Interviewer: The target is RNA pyrophosphohydrolase, with this sequence: MTELDHPQHRPNVGVVLFHPDGRVWLGRRHRQAPPYNWQFPQGGVDEGEDLEVAARRELAEETGVTSVELLGRTEGWITYDFPPEVMANPKHARGWRGQKQVWFAYRFVGEESEIDLEADEHIEFDAWRWGRLDETPELIVPFKRGVYEAVVAAFQGFARGDSPVRRREGEN

The starting minibinder is: SEYEEFERMEEMAILGVRLVAEAQAAGDQARIKELIREGSAFLGLDAELFLNNPDRFIRMLYVLADIYRDRRKAAR

This is the structural model for those sequences.
């Protein structure tokens, strides 16, 4: 996997923040109407920016959370294409065919008081909750369902009780 | 600024989702078509693709909101 793979897809990172009990953090997207308004943190990668640096930056900007330990990441790019209606208007596509994402799983090791949805001047989420990882493909806008299904498949091992991070740190 | 342009596009797409969903809940077919025509004109979409498929229009508005959110964030 390289940054040159999928050269017509715009790079992006996503974050799954795990509670020690295996639930995942979900934000309600500010001003977005139901039913597709709960999602994971995500954002673009600046030119030359390391992907994990981008993931931690996006998490902090959108949720205030910095007290995390890395559990894992997806091994390659997960892509989605813009629909034909977007591609028909160059103003929207701007030469991109779609987006490509690497996803990071973190364990939350802070206190819930650290969560601050107003950490950045632009509010991305206006409510948050812990939810199940496996419910999330049904919560996300349909055009991202495939992405979320791939994320669930990659990270479902972290959704169990008895935090996998504790096992990794205590084993050999 | 580019940031403000992208923010406006994002906000208009999000508002469009809300307004169409409200018109659907009210069963107001004339309002749904008006919103699709006006929203398509503003967003540079072909309204004819959506006039008889408001769910498709809503899905397109979600795509545009996501695109312009990412652009707004990159423009800061």
């Amino acid at each position: 996997m390289t940054e040159l793979d999928h050269p017509q897809h715009r790079p992006n990172v996503g974050v799954v923040l795990f509670h020690p009990d295996g639930r995942v953090w979900l934000g309600r997207r500010h001003r977005q109407a139901p039913p597709y308004n709960w999602q994971f943190p995500q954002g673009g990668v600046d030119e030359g920016e390391d992907l994990e640096v981008a993931a931690r930056r996006e998490l902090a900007e959108e949720t205030g959370v910095t007290s995390v330990e890395l559990l894992g990441r997806t091994e390659g790019w997960i892509t989605y294409d813009f629909p034909p209606e977007v591609m028909a208007n160059p103003k929207h596509a701007r030469g991109w065919r779609g987006q490509k994402q690497v996803w990071f799983a973190y364990r939350f090791v802070g206190e819930e008081s650290e969560i601050d949805l107003e950490a950045d001047e632009h509010i991305e989420f206006d409510a948050w909750r812990w939810g199940r990882l496996d419910e999330t493909p049904e919560l996300i806008v349909p055009f991202k369902r495939g992405v979320y299904e791939a994320v669930v498949a990659a990270f479902q091992g972290f959704a169990r009780g008895d935090s996998p991070v504790r096992r990794r740190e205590g084993e050999n | 600024s580019e940031y403000e342009e992208f923010e406006r596009m994002e906000e208009m797409a999000i508002l469009g989702v809300r307004l169409v969903a409200e018109a659907q809940a009210a069963g107001d077919q004339a309002r749904i078509k008006e919103l699709i025509r006006e929203g398509s004109a503003f967003l540079g979409l072909d309204a004819e693709l959506f006039l008889n498929n408001p769910d498709r229009f809503i899905r397109m508005l979600y795509v545009l909101a996501d695109i312009y959110r990412d652009r707004r964030k990159a423009a800061r």

Designer: Every structure and effect on binding here comes from computation, not experiment.

Interviewer: If we swap in Glu10Arg/Asp66Ala/Arg76Lys, does the binder hold onto the target any differently?

Designer: Yes, it is predicted to lose much of its hold. Binder position 66 loses a hydrogen bond to target Tyr80 and a salt bridge to target Lys144, while position 10 loses its bridge to target Arg29. Lys76 gains one with target Asp120. Removing the two acids may outweigh that, though no edit is isolated.

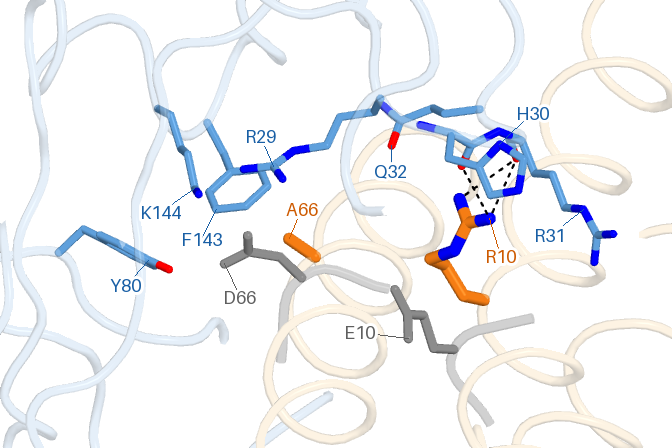
Asp66Ala and Glu10Arg near target Arg29, Tyr80 and Lys144, with old side chains gray, new ones orange and target residues blue. These views use one predicted model apiece and draw its polar contacts as dashes; the text counts only contacts that most of the models share.

Interviewer: Is binding gained or reduced with Asp70Leu?

Designer: Gained, in the prediction, so this becomes the parent sequence, the base for further edits. In binder helix 3, Asp70 hydrogen-bonds to target Asn12 and Gln99. Leucine instead rests against target Gly43, and binder Asp66 takes over the bond to Gln99, which may offset the lost polar contacts.

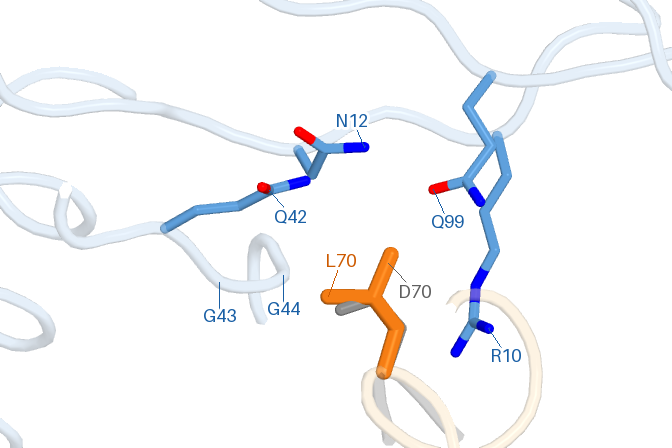
Asp70Leu beside target Asn12, Gly43 and Gln99.

Interviewer: What happens when the binder carries Tyr3Gln/Leu70Tyr/Arg76Lys?

Designer: Predicted binding deteriorates. Binder position 3 loses its contacts with target His122, and position 76 switches its salt bridge from target Glu61 to Asp120. Tyr70 adds hydrogen bonds to target Asn12 and Gln42, so new contacts alone don't ensure a gain.

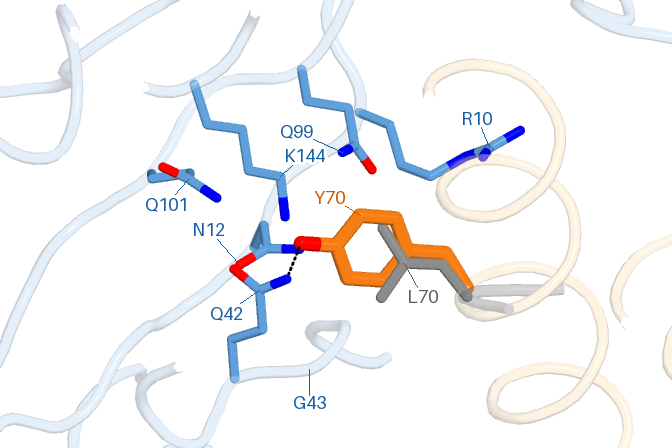
Leu70Tyr among target Asn12, Gln42, Gly43 and Gln99.

Interviewer: Would you classify binding with Arg76Glu as increased, decreased or unchanged?

Designer: Decreased, as modelled. The binder's terminal arginine pairs with target Glu61, whereas glutamate puts a negative charge near target Glu61 and Asp120. Repulsion may contribute in this parent sequence.

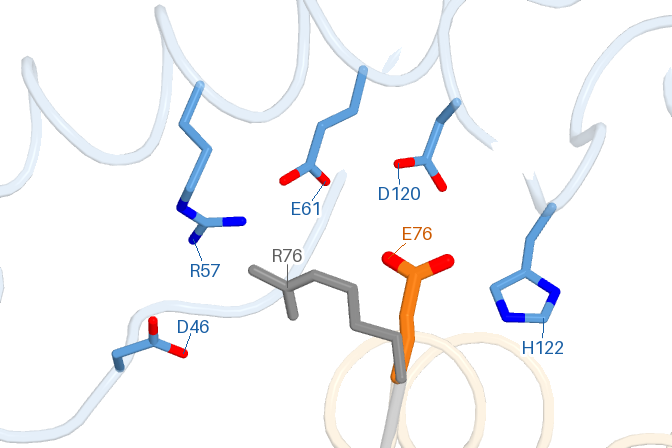
Arg76Glu near target Glu61, Asp120 and His122.

Interviewer: With Leu64Thr, would the binder hold on more firmly?

Designer: No, less firmly, by prediction. Leu64 in binder helix 3 lies against target Val86 and His92. The shorter, more polar threonine only grazes that valine, suggesting this spot needs a longer hydrophobic side chain.

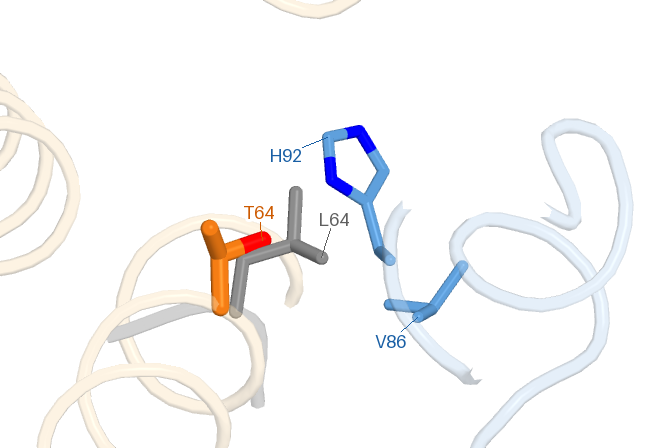
Leu64Thr beside target Val86 and His92.

Interviewer: Is Asp66Glu/Leu70Asp/Arg71Asn harmful or helpful?

Designer: Neither, the prediction suggests, so the parent sequence stays. Binder Glu66 keeps the bridge to target Lys144 and adds one to Arg29. Binder Asp70 takes over hydrogen bonds to target Tyr80 and Gln99, and Asn71 still bonds to the backbone of target His92. The polar network seems to rearrange without net benefit.

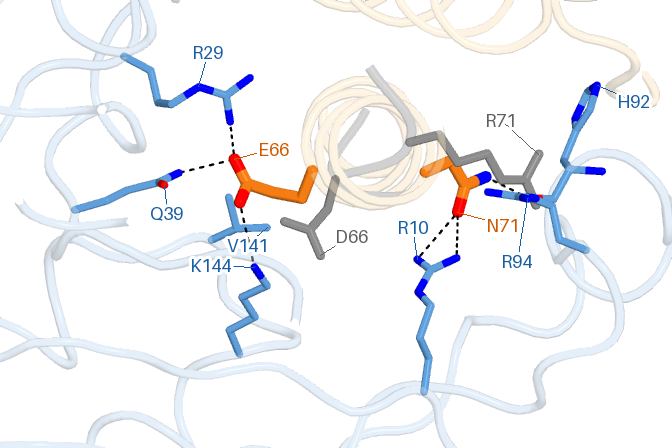
Asp66Glu and Arg71Asn with target Arg10, Arg29, His92 and Lys144.

Interviewer: Does swapping in Leu45Lys/Phe50Tyr/Arg56Asn change the binder's hold?

Designer: Yes, its predicted hold is far weaker, and the binder can't be placed reliably on the target. In the parent sequence, loop residue Leu45 brushes the target, Phe50 leans on target Glu85, and Arg56 forms a salt bridge with that glutamate. Disturbing this cluster may be costly, but the new contacts are unknown.

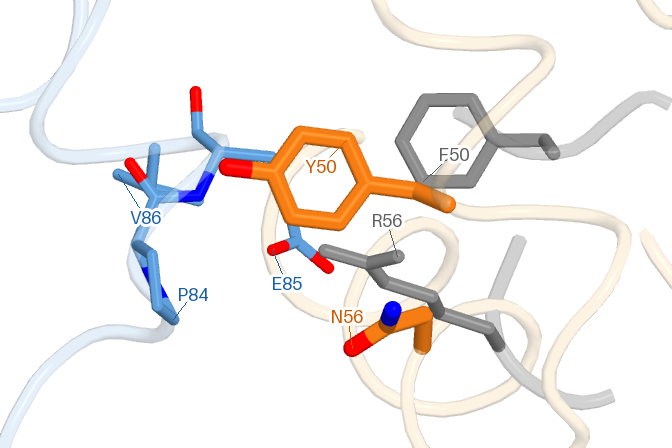
Phe50Tyr and Arg56Asn laid onto the parent sequence's pose, near target Pro84, Glu85 and Val86.

Interviewer: Is binding gained or reduced with Ile67Arg?

Designer: Reduced, as computed. Either side chain at this helix 3 position touches target Phe82. Arginine adds a hydrogen bond to the backbone of target His92, but binder Arg71 loses its own. The new charge also sits near target Arg10 and Arg94, which probably repel it.

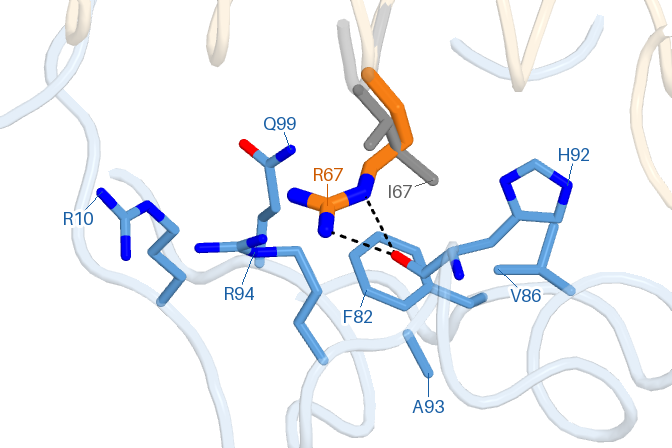
Ile67Arg among target Arg10, Phe82, His92 and Arg94.

Interviewer: What happens to binding with Met9Asp?

Designer: It is expected to deteriorate. Met9 in binder helix 1 only skims target His92, while aspartate forms a salt bridge with target Lys91. That local gain doesn't explain the result, though contacts vanish elsewhere, including binder Tyr62 against target Phe143.

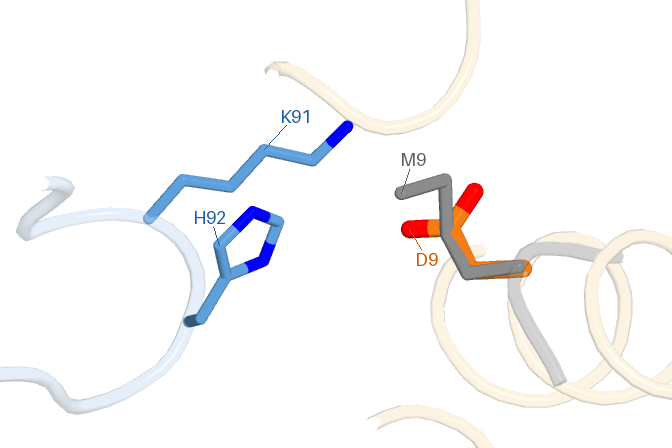
Met9Asp beside target Lys91 and His92.

Interviewer: How would you classify binding with Tyr3Asn/Met9Gln/Arg69Val?

Designer: Greatly decreased, in the prediction. Binder Arg69 bridges to target Glu62 and Glu124, which a short, uncharged valine cannot do. Binder positions 3 and 9 also lose touch with target His122 and His92, respectively. The missing bridges are a plausible cause, but the edits aren't separated.

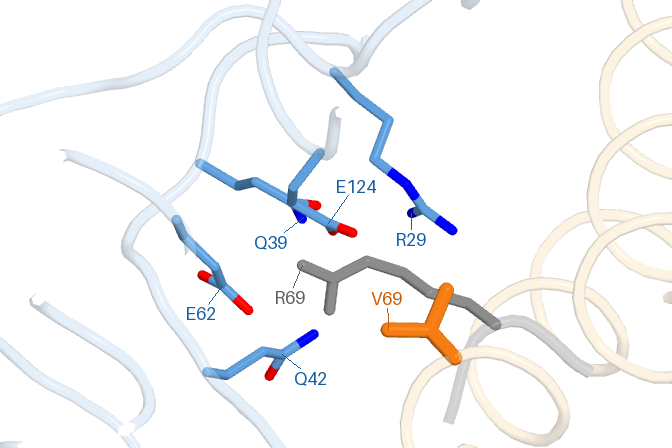
Arg69Val near target Arg29, Glu62 and Glu124.

Interviewer: Would Arg71Leu make the binder hold on more firmly?

Designer: No, the modelled hold is weaker. Binder Arg71 lies near the positive target Arg10 and Arg94, yet hydrogen-bonds to the backbone of target Lys91 and His92. Leucine merely rests against target Arg10. Those bonds appear to be worth more than relief from like charges.

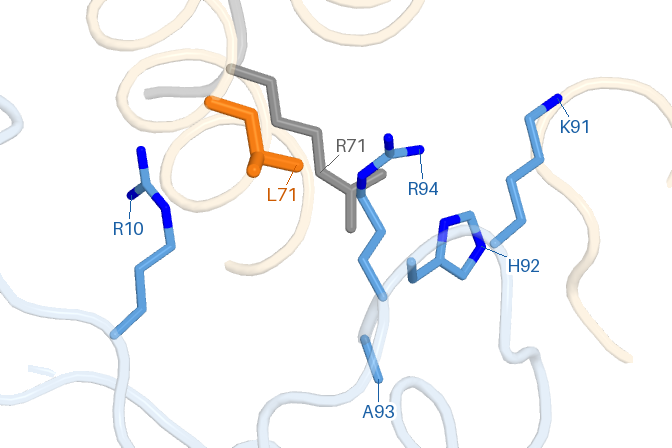
Arg71Leu with target Arg10, Lys91, His92 and Arg94.

Interviewer: Is Met60Ile harmful or helpful?

Designer: Helpful, according to the prediction, and it joins Leu70 in the parent sequence. Methionine in binder helix 3 contacts target Glu85, while isoleucine also meets target Pro83. Its compact, branched shape may fit this surface more snugly.

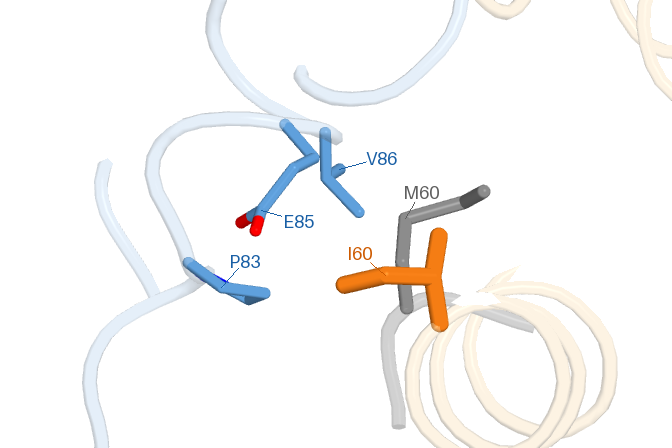
Met60Ile beside target Pro83, Glu85 and Val86.

Interviewer: If we swap in Tyr3Thr/Arg56Lys/Ile67Tyr, is the hold any different?

Designer: Yes, it is predicted to loosen. Binder Lys56 preserves the bridge to target Glu85, but Thr3 loses target His122. Binder Tyr67 reaches target His92, while binder Arg71 loses its bonds to the target backbone there. The larger ring may be crowding out a useful neighbour.

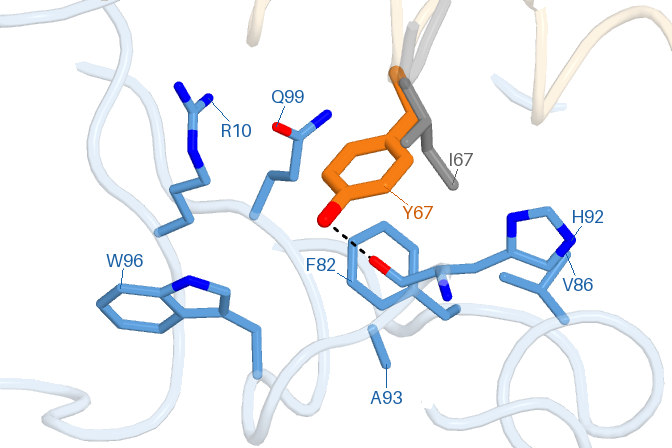
Ile67Tyr among target Phe82, Val86 and His92.

Interviewer: Is binding gained or reduced with Tyr3Leu?

Designer: Neither; predicted binding is about the same, and the parent sequence keeps tyrosine. Leucine in helix 1 gives up the hydrogen bond and packing with target His122, but binder Arg72 picks up both. This suggests that losing Tyr3 isn't enough to explain the earlier combined variants.

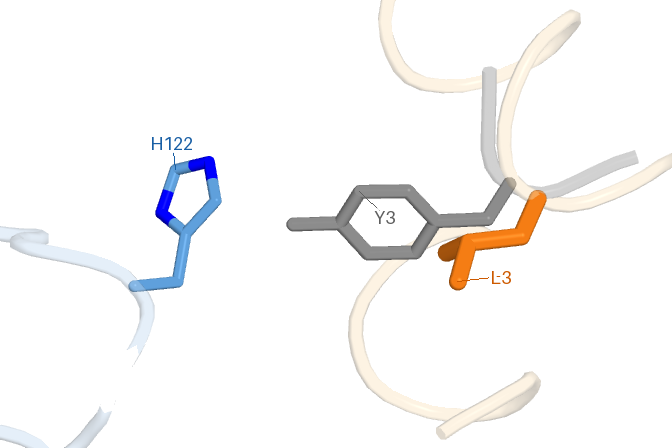
Tyr3Leu near target His122.

Interviewer: What happens when the binder carries Ile60Trp?

Designer: Computed binding deteriorates sharply. Tryptophan reaches target Val86 and His92 but leaves Pro83, and binder Leu64 loses its contact with that valine. The ring is probably too bulky for a site that suits isoleucine.

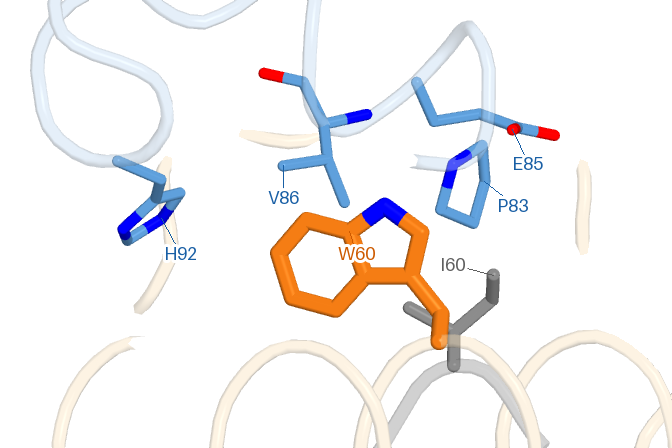
Ile60Trp with target Pro83, Glu85, Val86 and His92.

Interviewer: Is binding increased, decreased or unchanged with Leu70Asp alone?

Designer: Essentially unchanged, as modelled, so leucine stays. Aspartate trades contact with target Gly43 for a salt bridge to target Arg10 and hydrogen bonds to Asn12 and Gln99. The starting design lacks that bridge, which may be why leucine's earlier advantage disappears in the parent sequence carrying Ile60.

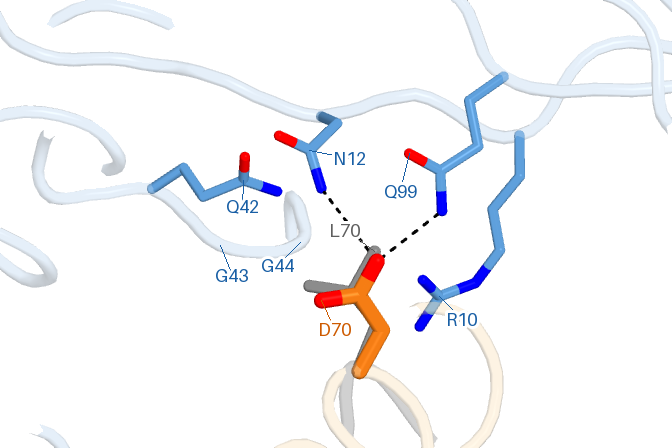
Leu70Asp beside target Arg10, Asn12, Gly43 and Gln99.

Interviewer: Would the binder hold on more firmly with Glu11Met/Arg59Tyr/Leu70Asp?

Designer: Yes, more firmly, by prediction, and all three enter the parent sequence. Binder Arg59 has no steady partner, whereas tyrosine lies against target Pro142 and Phe143, a nonpolar patch suited to a ring. Binder Met11 replaces a salt bridge to target Arg31 with packing, and Asp70 again pairs with target Arg10. Since Leu70Asp alone is neutral, the gain probably involves one or both of the other edits.

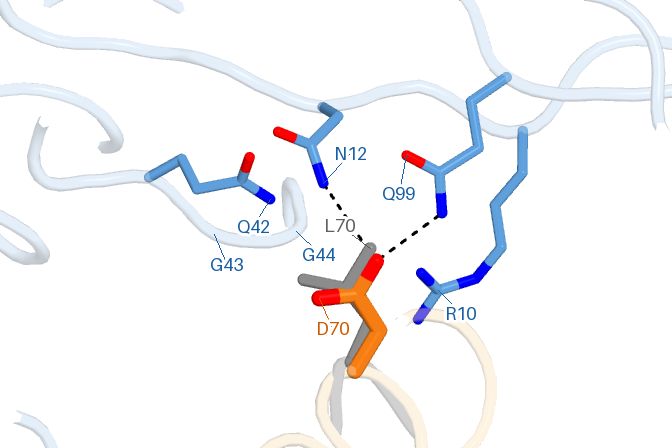
Leu70Asp near target Arg10, Gly43 and Gln99.

Interviewer: Is Arg76Asp harmful or helpful?

Designer: Neither, as computed, so arginine stays. Aspartate loses the bridges to target Glu61 and Asp120 and sits near target Asp120 and Glu121. The contacts don't explain why this acid is tolerated when glutamate, in an earlier parent sequence, is not.

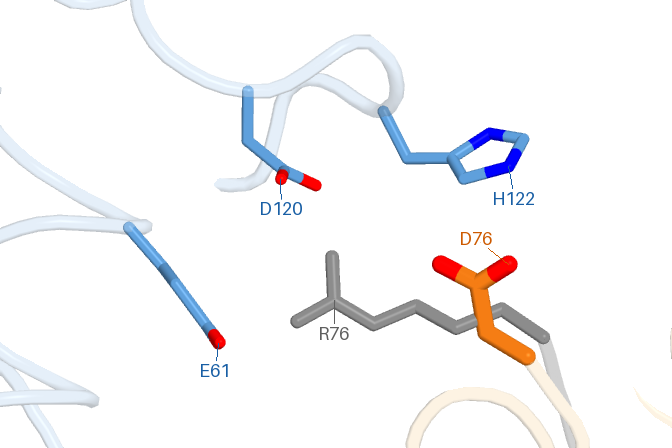
Arg76Asp near target Glu61, Asp120 and His122.

Interviewer: Which variant ranks best overall?

Designer: The one carrying Glu11Met/Arg59Tyr/Met60Ile relative to the start, with position 70 back at aspartate. Its predicted binding is far better than the starting design's, and its interface is modelled with confidence. Its sequence is: SEYEEFERMEMMAILGVRLVAEAQAAGDQARIKELIREGSAFLGLDAELFLNNPDRFIYILYVLADIYRDRRKAAR

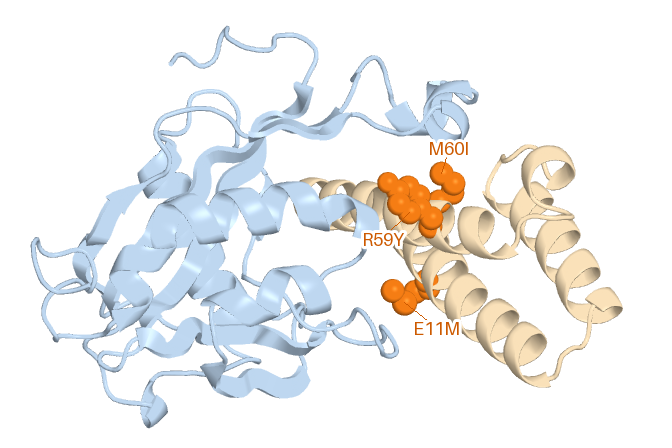
The whole final complex, with the target pale blue, the binder pale orange and side chains that differ from the start as orange spheres.

Interviewer: What does this target want from a binder?

Designer: The predictions favor an interface carried mainly by binder helix 3. One part is hydrophobic: a compact Ile60 and a full-sized Leu64 against the target stretch from Pro83 to His92, and Ile67 against target Phe82. Binder Tyr59, Tyr62 and Val63 gather around target Phe143, and Met11 covers target Arg31, though none of these four is varied alone.

The other part is polar. The favored designs have an acid at binder position 66 for target Lys144, Arg69 for target Glu62 and Glu124, a positive side chain at 56 for target Glu85, and a hydrogen-bond donor at 71 for the backbone of target His92. Binder position 70 accepts leucine or aspartate, and positions 3 and 76 tolerate some change.

The predictions argue against great bulk at binder position 60, a small polar residue at 64, positive charge at 67, aspartate at 9 and leucine at 71. They also disfavor the combined edits that strip salt bridges from positions 10 and 66 or from 69, or that disturb the cluster around target Glu85.